Scientist: The target is the formylation region of the bacterial AICARFT/IMPCHase bienzyme: MLLMKKKITKKIHRALISVFNKDGLEEIVKLLNEHKVKIISTGGTAEFIRKLKIPVTEVETITNFPAVFGGRVKTLQPQIFGGILNRRDNLDDQKEKAKHKIEDIDLVIVDLYPFAETLAKYGNEPSFAKASEGEEEIIEKIDIGGVALIRAAAKNFKDVVVIQQVFTTLP

The starting nanobody, numbered sequentially, is: EVQLVESGGGQVETGGSLRLSCQASGSTSSILLMAWFRQRPGKEREFVATITWVFGRATYGSSVKGRFTISRDNAKSTVYLQMNSLKPEDTAVYYCYAISVDSRSWGQGTQVTVSS

Predicted structure:
């Protein structure tokens, strides 16, 4: 009990980062790199990190599967979710992890696209043409991967840290 | 490793205010976020507030939103919890919590007692 209260040391070795808003991202990726944390990312986040000359591994390299369907499917892969969901102190999970060559993901940094704000902006427009255009934009803003990543990290909160950066609500 | 020391607890009347502090020491450059939790008598430890270290983004538990404010001073490696409009239900041991790249640390806690 006293040892449990003192601390539980869970070193962060590998982080998955996928954010729309890059504010503060430079500082945190530099911090992670200084501590030798491997960074996994995709899309514009990976390009941003690469421009900082910080090593980043593309999700597609981990999954051996490209982003498809306009990016709707990129992080919804066993290698990503297995890295998050495996229980580090469970022997059966560790055997399955090794069998399938899944590596741990210890930190998940994501933001959620402000879907509620987008829906409020377009949801009551009277024009059929603009409503149709707004519906397509709203639909593509539904962030399935980001929500699933947050839920997965929360389900395995003992082993995985999730840092959520939410867009500030417009005043 | 990161070590955490809370201060600022005490006794206050309903409607009053207190400000808690939590100073981090050790490997403070590796801190990713800091948080406050509390354990009310006979209850499980519950989330109060968190602040991301780099982003400065604060999030609150529903029972304290609008009354409590978390803030940080990165230069002093310190987080604060300003508690206003205190209620008897806010009586608890308040714990500081830090997540860093290399560890997750709890403070020893500080007692807050809100009297009628």
């Amino acid at each position: 009990m006293l040892l449990m209260k003192k601390k539980i040391t869970k070193k962060i070795h590998r982080a998955l980062i996928s954010v729309f808003n890059k504010d503060g991202l430079e500082e945190i990726v530099k911090l992670l790199n200084e501590h030798k944390v491997k960074i996994i990312s995709t899309g514009g986040t990976a390009e941003f990190i690469r421009k900082l000359k910080i090593p980043v591994t593309e999700v597609e390299t981990i999954t051996n599967f490209p982003a498809v369907f306009g990016g709707r499917v990129k992080t919804l892969q066993p290698q990503i979710f297995g890295g998050i969901l495996n229980r580090r102190d469970n022997l059966d999970d560790q055997k399955e992890k090794a069998k399938h060559k899944i590596e741990d993901i210890d930190l998940v940094i994501v933001d959620l696209y402000p879907f509620a704000e987008t829906l409020a902006k377009y949801g009551n427009e009277p024009s059929f043409a603009k409503a149709s255009e707004g519906e397509e934009e709203i639909i593509e803003k539904i962030d399935i991967g980001g929500v699933a990543l947050i839920r997965a990290a929360a389900k395995n909160f003992k082993d995985v840290v999730v840092i959520q950066q939410v867009f500030t609500t417009l005043p | 490793e990161v070590q955490l020391v809370e201060s600022g607890g005490g006794q206050v009347e309903t409607g009053g205010s207190l400000r808690l502090s939590c100073q981090a020491s050790g490997s403070t450059s590796s801190i990713l976020l800091m948080a406050w939790f509390r354990q009310r008598p006979g209850k499980e430890r519950e989330f109060v507030a968190t602040i991301t270290w780099v982003f400065g983004r604060a999030t609150y538990g529903s029972s304290v939103k609008g009354r409590f404010t978390i803030s940080r001073d990165n230069a002093k490696s310190t987080v604060y919890l300003q508690m206003n409009s205190l209620k008897p239900e806010d009586t608890a041991v308040y714990y500081c919590y830090a997540i860093s790249v290399d560890s997750r640390s709890w403070g020893q806690g500080t007692q807050v007692t809100v009297s009628s």

Colleague: All structures and binding effects here are computed estimates that only experiments could confirm.

Scientist: The first mutant puts tyrosine, histidine and threonine in place of the binder's Ser30, Leu32 and Arg57. In CDR1, Ser30 rests on target His35 and Leu32 on Ile28 and Leu107, while Arg57 in CDR2 grazes Phe167. Is the effect on affinity positive, negative or null?

Colleague: Strongly negative, by prediction, with no reliable pose. Polar histidine may suit that hydrophobic patch poorly. The starting design remains our template.

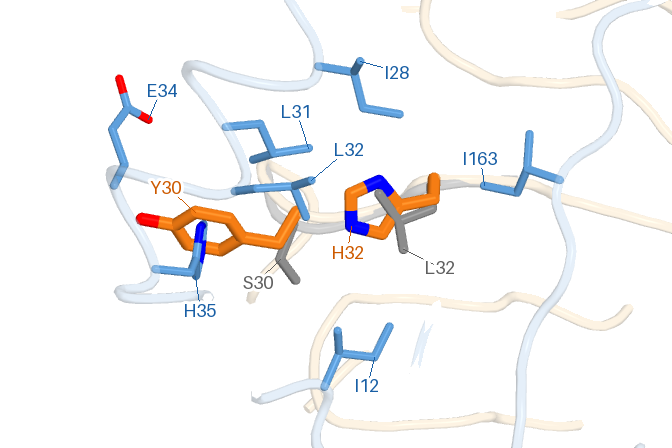
Binder substitutions Leu32His and Ser30Tyr, overlaid on the earlier pose near target Ile28, Leu31 and His35, with old side chains gray, new ones orange and target residues blue. Only one of the repeated predictions is pictured each time, with dashes for its possible hydrogen bonds; only those that persist from model to model count as bonds in the text.

Scientist: Take asparagine in place of Ser30, by target His35, and leucine in place of CDR3's Ile99, which lies against target Val161. Enhancing, neutral or detrimental?

Colleague: Detrimental, as modelled. Asn30 hydrogen-bonds to His35 and Leu99 still meets Val161, but binder Leu32 loses target Ile28, and binder Phe55 loses Asp23. The new bond may not compensate.

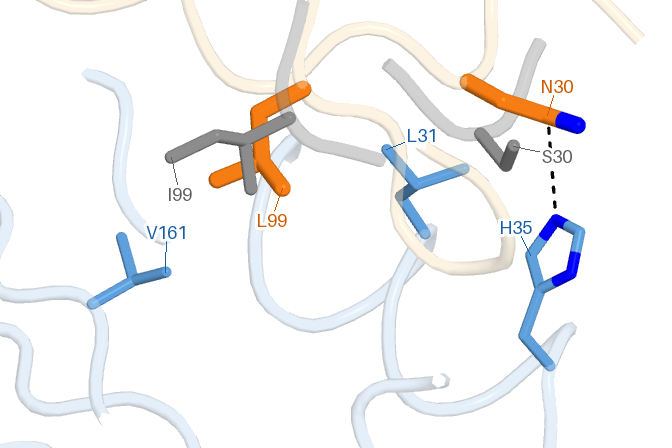
Binder Ser30Asn and Ile99Leu with target Leu31, His35 and Val161.

Scientist: Now tyrosine replaces Ser30, leucine replaces Ile31, which brushes target Leu31, and asparagine replaces Asp102, loosely beside target Thr9, Lys10 and Lys11. Does that make a better binder?

Colleague: No, a worse one is predicted, and its placement is uncertain. Tyrosine might crowd His35, or removing a negative charge near lysines might cost something.

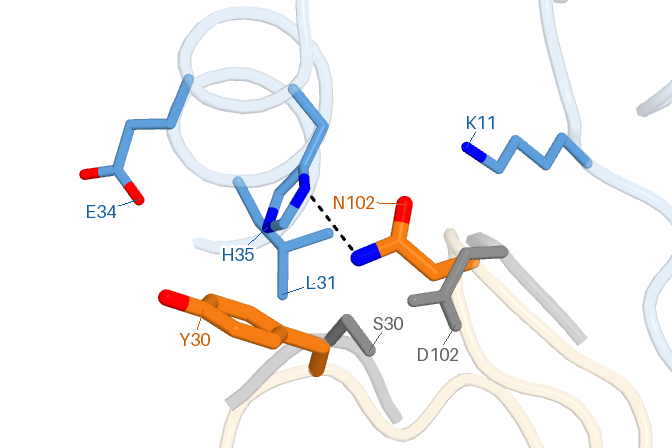
Binder Asp102Asn and Ser30Tyr with target Lys11, Glu34 and His35.

Scientist: Does leucine in place of both Ser30 and Ile99, the partners of target His35 and Val161, sacrifice binding strength?

Colleague: Yes, a great deal in the prediction, and no convincing pose emerges. Both mutants with Leu99 fall behind, perhaps because its branching fits less well, but both also alter position 30.

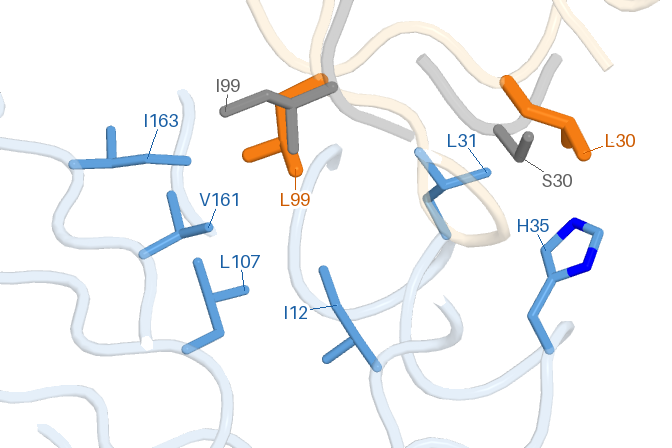
Binder Ile99Leu and Ser30Leu with target Leu31, His35 and Val161.

Scientist: In CDR3, Val101 touches target His35 and pairs backbones with Ile12, while Ser105 has no steady partner. Would leucine in place of Val101 and asparagine in place of Ser105 hurt binding?

Colleague: No, they should help, according to the model. Leu101 keeps the backbone bond and now packs against Ile12, Leu31 and His35, so its extra reach probably fills hydrophobic space beside the target helix. Asn105 only skims Lys6 and Lys7. Binder Asp102 and Trp106 gain backbone bonds to Lys10 and Lys6, and Ser103 meets Lys7, although the contacts with target Ile28 and Asp23 seen at binder Leu32 and Phe55 disappear. This becomes the template.

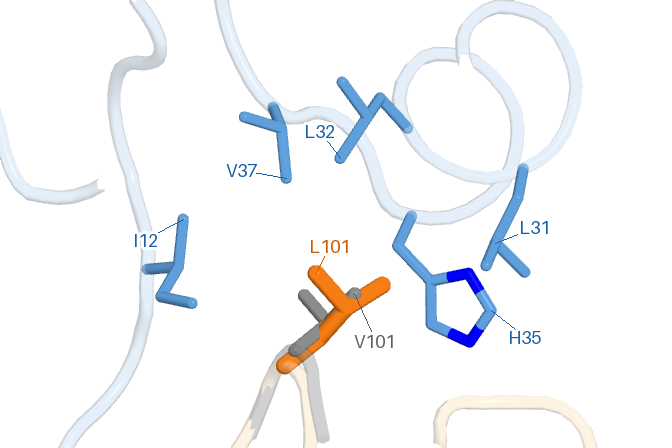
Binder Val101Leu with target Ile12, Leu31 and His35.

Scientist: Binder Leu32 now sits against target Leu107 and Ile163. With tryptophan there, and isoleucine in place of Ser103, next to target Lys7, is the effect positive, negative or null?

Colleague: The computed effect is heavily negative, without a trustworthy pose. Tryptophan is hydrophobic but may be too large for that spot, though Ile103 could share the blame.

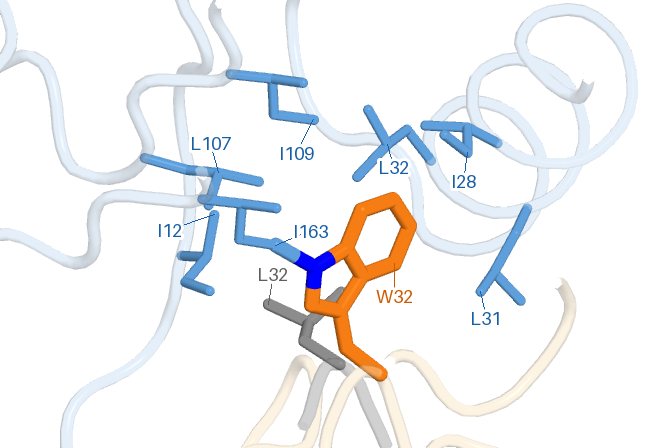
Binder Leu32Trp with target Ile28, Leu107 and Ile163.

Scientist: Consider asparagine in place of Leu101, glutamine in place of Arg104 and valine in place of Asn105. Leu101 nestles by target Ile12 and the helix, Arg104 bonds with Ile8 through their backbones and leans on Lys10, and Asn105 is peripheral. How would you classify that?

Colleague: As severely detrimental in the model, which cannot place the binder confidently. Polar asparagine plausibly gives up leucine's hydrophobic packing, and glutamine lacks arginine's reach.

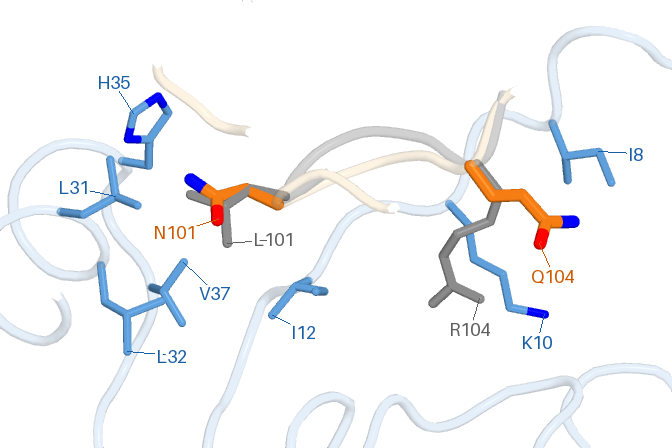
Binder Leu101Asn and Arg104Gln, overlaid on the earlier pose near target Ile8, Lys10, Ile12 and Leu31.

Scientist: Binder Leu32 and CDR2's Thr52 both touch target Ile163. Do tyrosine in place of Leu32 and asparagine in place of Thr52 make a better binder?

Colleague: No, a much worse one is expected, with no dependable pose. The pair adds bulk and polarity against aliphatic side chains, which may spoil the fit.

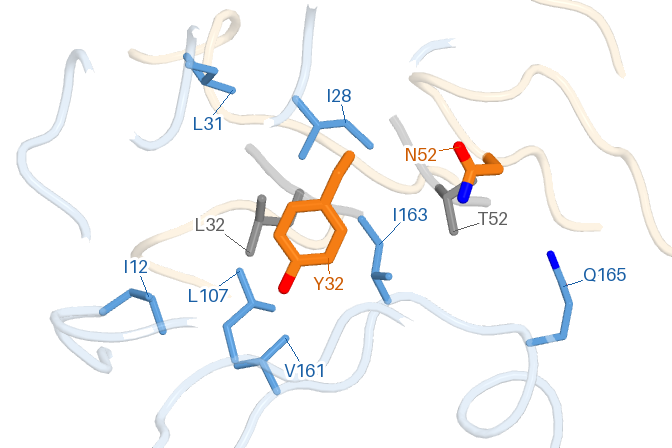
Binder Leu32Tyr and Thr52Asn with target Leu107, Val161 and Ile163.

Scientist: Next comes arginine in place of Ser29, with threonine in place of both Ser30 and Arg57. The serines lie lightly against the target helix around Leu31, and Arg57 grazes Gln165 and Val166. Is strength sacrificed?

Colleague: No, predicted strength improves, giving a new template. Arg29 forms a salt bridge with target Glu34, and Thr30 packs on His35, while Thr57 only brushes Gln164 and Gln165. The charge pairing and threonine's extra methyl are plausible contributors, though neither is isolated.

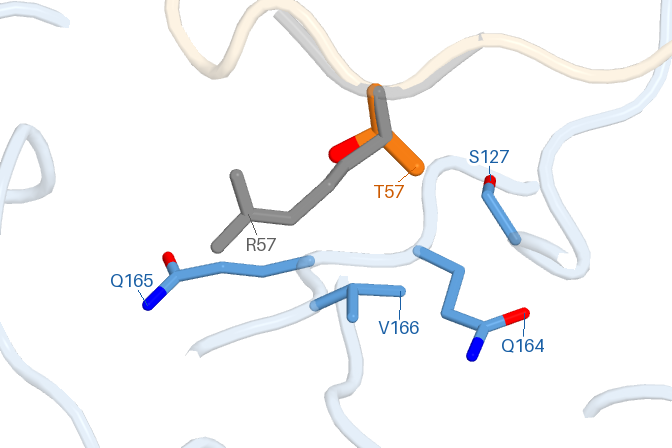
Binder Arg57Thr, with the old binder overlaid on the new pose, near target Gln164, Gln165 and Val166.

Scientist: Would methionine in place of Thr52 and glutamate in place of Arg104 hurt? Thr52 contacts target Ile163, and Arg104 hydrogen-bonds to the backbones of Ile8 and Lys10.

Colleague: Yes, they're predicted to hurt badly. Met52 still meets Ile163, but Glu104 loses those bonds and the pose shifts. Binder Asp102 loses its bond to Lys10, and Glu1 its salt bridge with Lys7. Arginine's side chain can donate to backbone oxygens, which glutamate cannot, and that may matter more than the nearby lysine's charge.

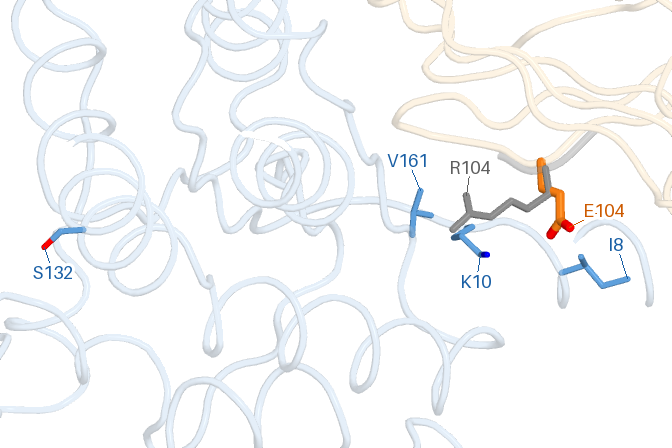
Binder Arg104Glu with target Ile8 and Lys10.

Scientist: Suppose leucine replaces Thr30, on target His35, valine replaces Ile99, on Val161, and methionine replaces Leu101, on Ile12, Leu31 and His35. Positive, negative or null?

Colleague: Negative, as computed. Leu30 and Val99 keep their partners, and Thr57 settles against Gln164. Met101 retains the backbone bond but trades packing on Ile12 for target Leu32. Leucine's branched shape may fit better, although the contacts don't single out a cause.

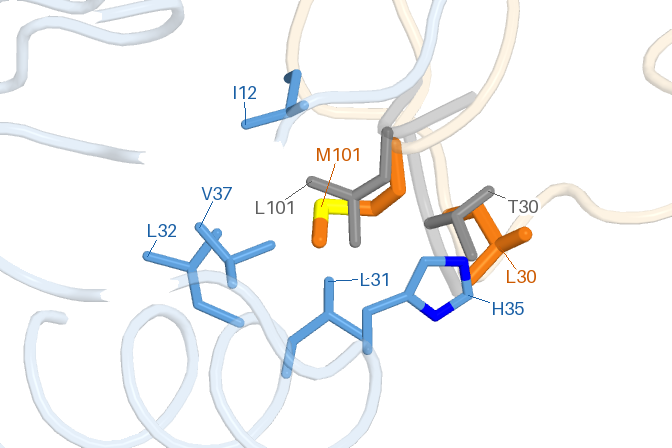
Binder Leu101Met and Thr30Leu with target Ile12, Leu31, Leu32 and His35.

Scientist: Classify glutamine in place of Thr57, which skims target Gln164 and Gln165, together with glutamate in place of Asp102, backbone-bonded to target Lys10.

Colleague: Enhancing, the prediction says, so this becomes the template. Gln57 reaches the backbone of target Val166 with a hydrogen bond, a possible source of the gain. Glu102 keeps the same backbone bond and charge, so its contacts reveal no advantage.

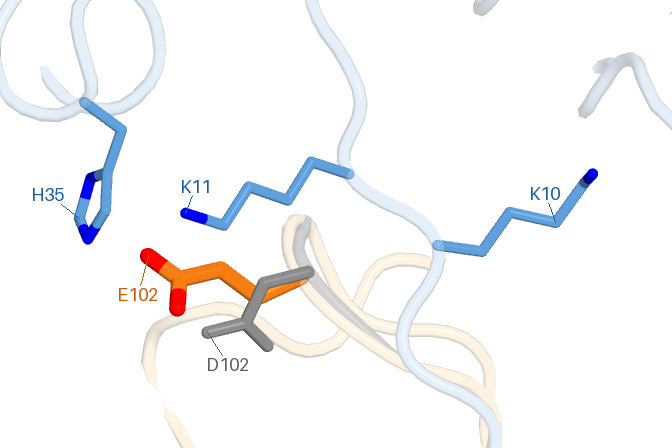
Binder Asp102Glu with target Lys10, Lys11 and His35.

Scientist: Phe55 in CDR2 covers target Ile109, Ile163, Gln164 and Gln165. Arg104 contacts Ile8, Lys10 and the backbone of Lys158. Do alanine in place of Phe55 and lysine in place of Arg104 improve the binder?

Colleague: No, it's modelled as far worse. Ala55 merely grazes Gln165, Lys104 retains only the backbone bond to Ile8, and binder Ser103 loses Lys7. Alanine probably leaves the ring's space empty, and positive charge alone seems not to reproduce arginine's contacts.

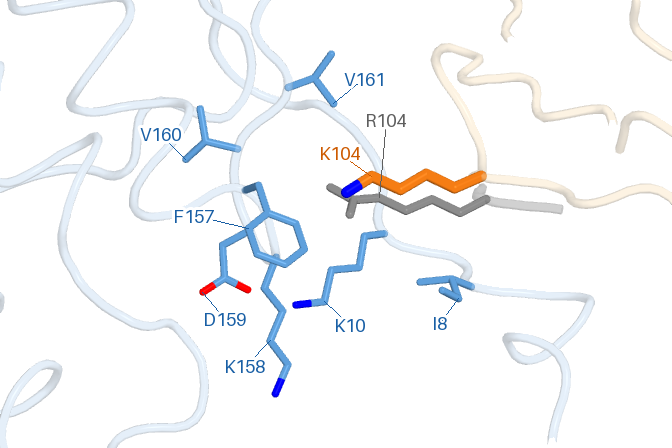
Binder Arg104Lys with target Ile8, Lys10 and Lys158.

Scientist: Does threonine in place of Val54, which touches target Ile28, plus tyrosine in place of Leu101, between Ile12 and the helix, sacrifice strength?

Colleague: Yes, the expected loss is large, and no credible pose remains. Tyrosine may overfill leucine's niche, while threonine brings a hydroxyl to a hydrophobic contact.

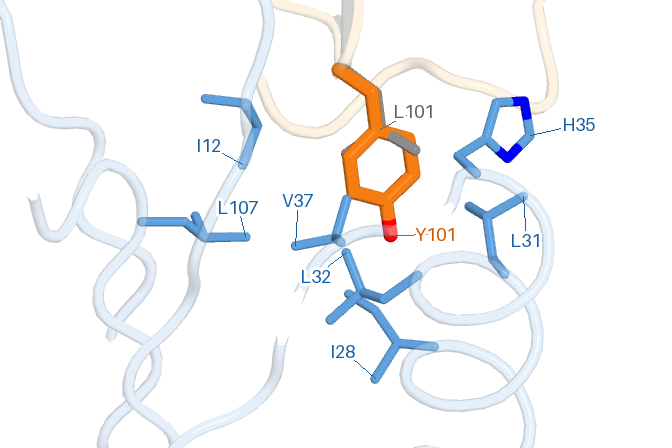
Binder Leu101Tyr, overlaid on the earlier pose near target Ile12, Leu31 and His35.

Scientist: Would arginine in place of binder Leu32, against target Leu107 and Ile163, and asparagine in place of Gln57, bonded to Val166, hurt?

Colleague: Yes, they're predicted to hurt greatly, leaving the pose unresolved. Burying a charge among hydrophobic residues is usually costly, and the shorter asparagine may fall short of Val166.

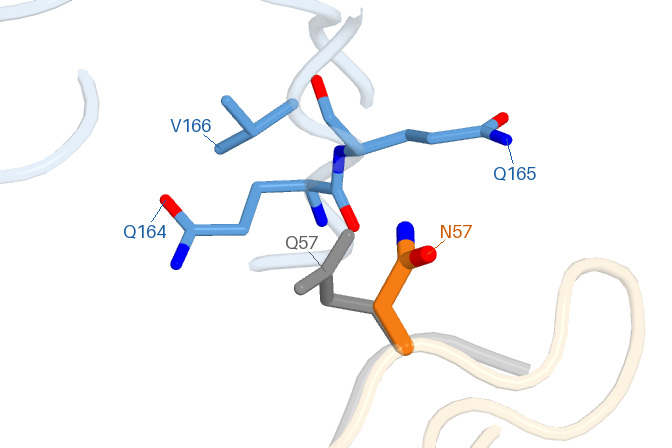
Binder Gln57Asn, overlaid on the earlier pose near target Gln164, Gln165 and Val166.

Scientist: Which design comes out best overall?

Colleague: The template carrying Arg29, Thr30, Gln57, Leu101, Glu102 and Asn105. Its predicted binding is far better than the start's, with moderate confidence in the interface. Its sequence is: EVQLVESGGGQVETGGSLRLSCQASGSTRTILLMAWFRQRPGKEREFVATITWVFGQATYGSSVKGRFTISRDNAKSTVYLQMNSLKPEDTAVYYCYAISLESRNWGQGTQVTVSS

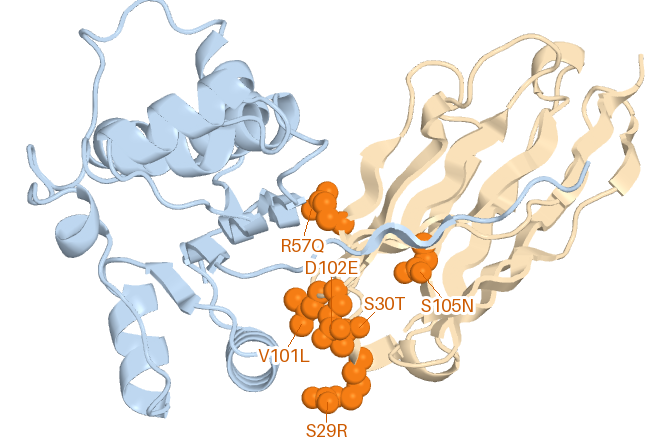
The whole final complex, with the target pale blue, the binder pale orange and side chains that differ from the start as orange spheres.

Scientist: So what does this target want from a binder?

Colleague: The predictions favor well-fitted hydrophobic side chains against its helix and strands: binder Leu32 on target Leu107 and Ile163, Val54 on Ile28, Phe55 over Ile109 and Ile163, Ile99 on Val161, and Leu101 between Ile12 and the helix. Compact threonines suit binder positions 30 and 52. CDR3 pairs its backbone with target Ile8, Lys10 and Ile12, with Arg104 also reaching Lys158. Binder Arg29 pairs with Glu34, and Gln57 with the backbone of Val166.

The predictions argue against aromatic or polar replacements at binder positions 32 and 101, shrinking Phe55, and replacing Arg104, even with lysine. Since every mutant combines substitutions, each of these preferences is an inference.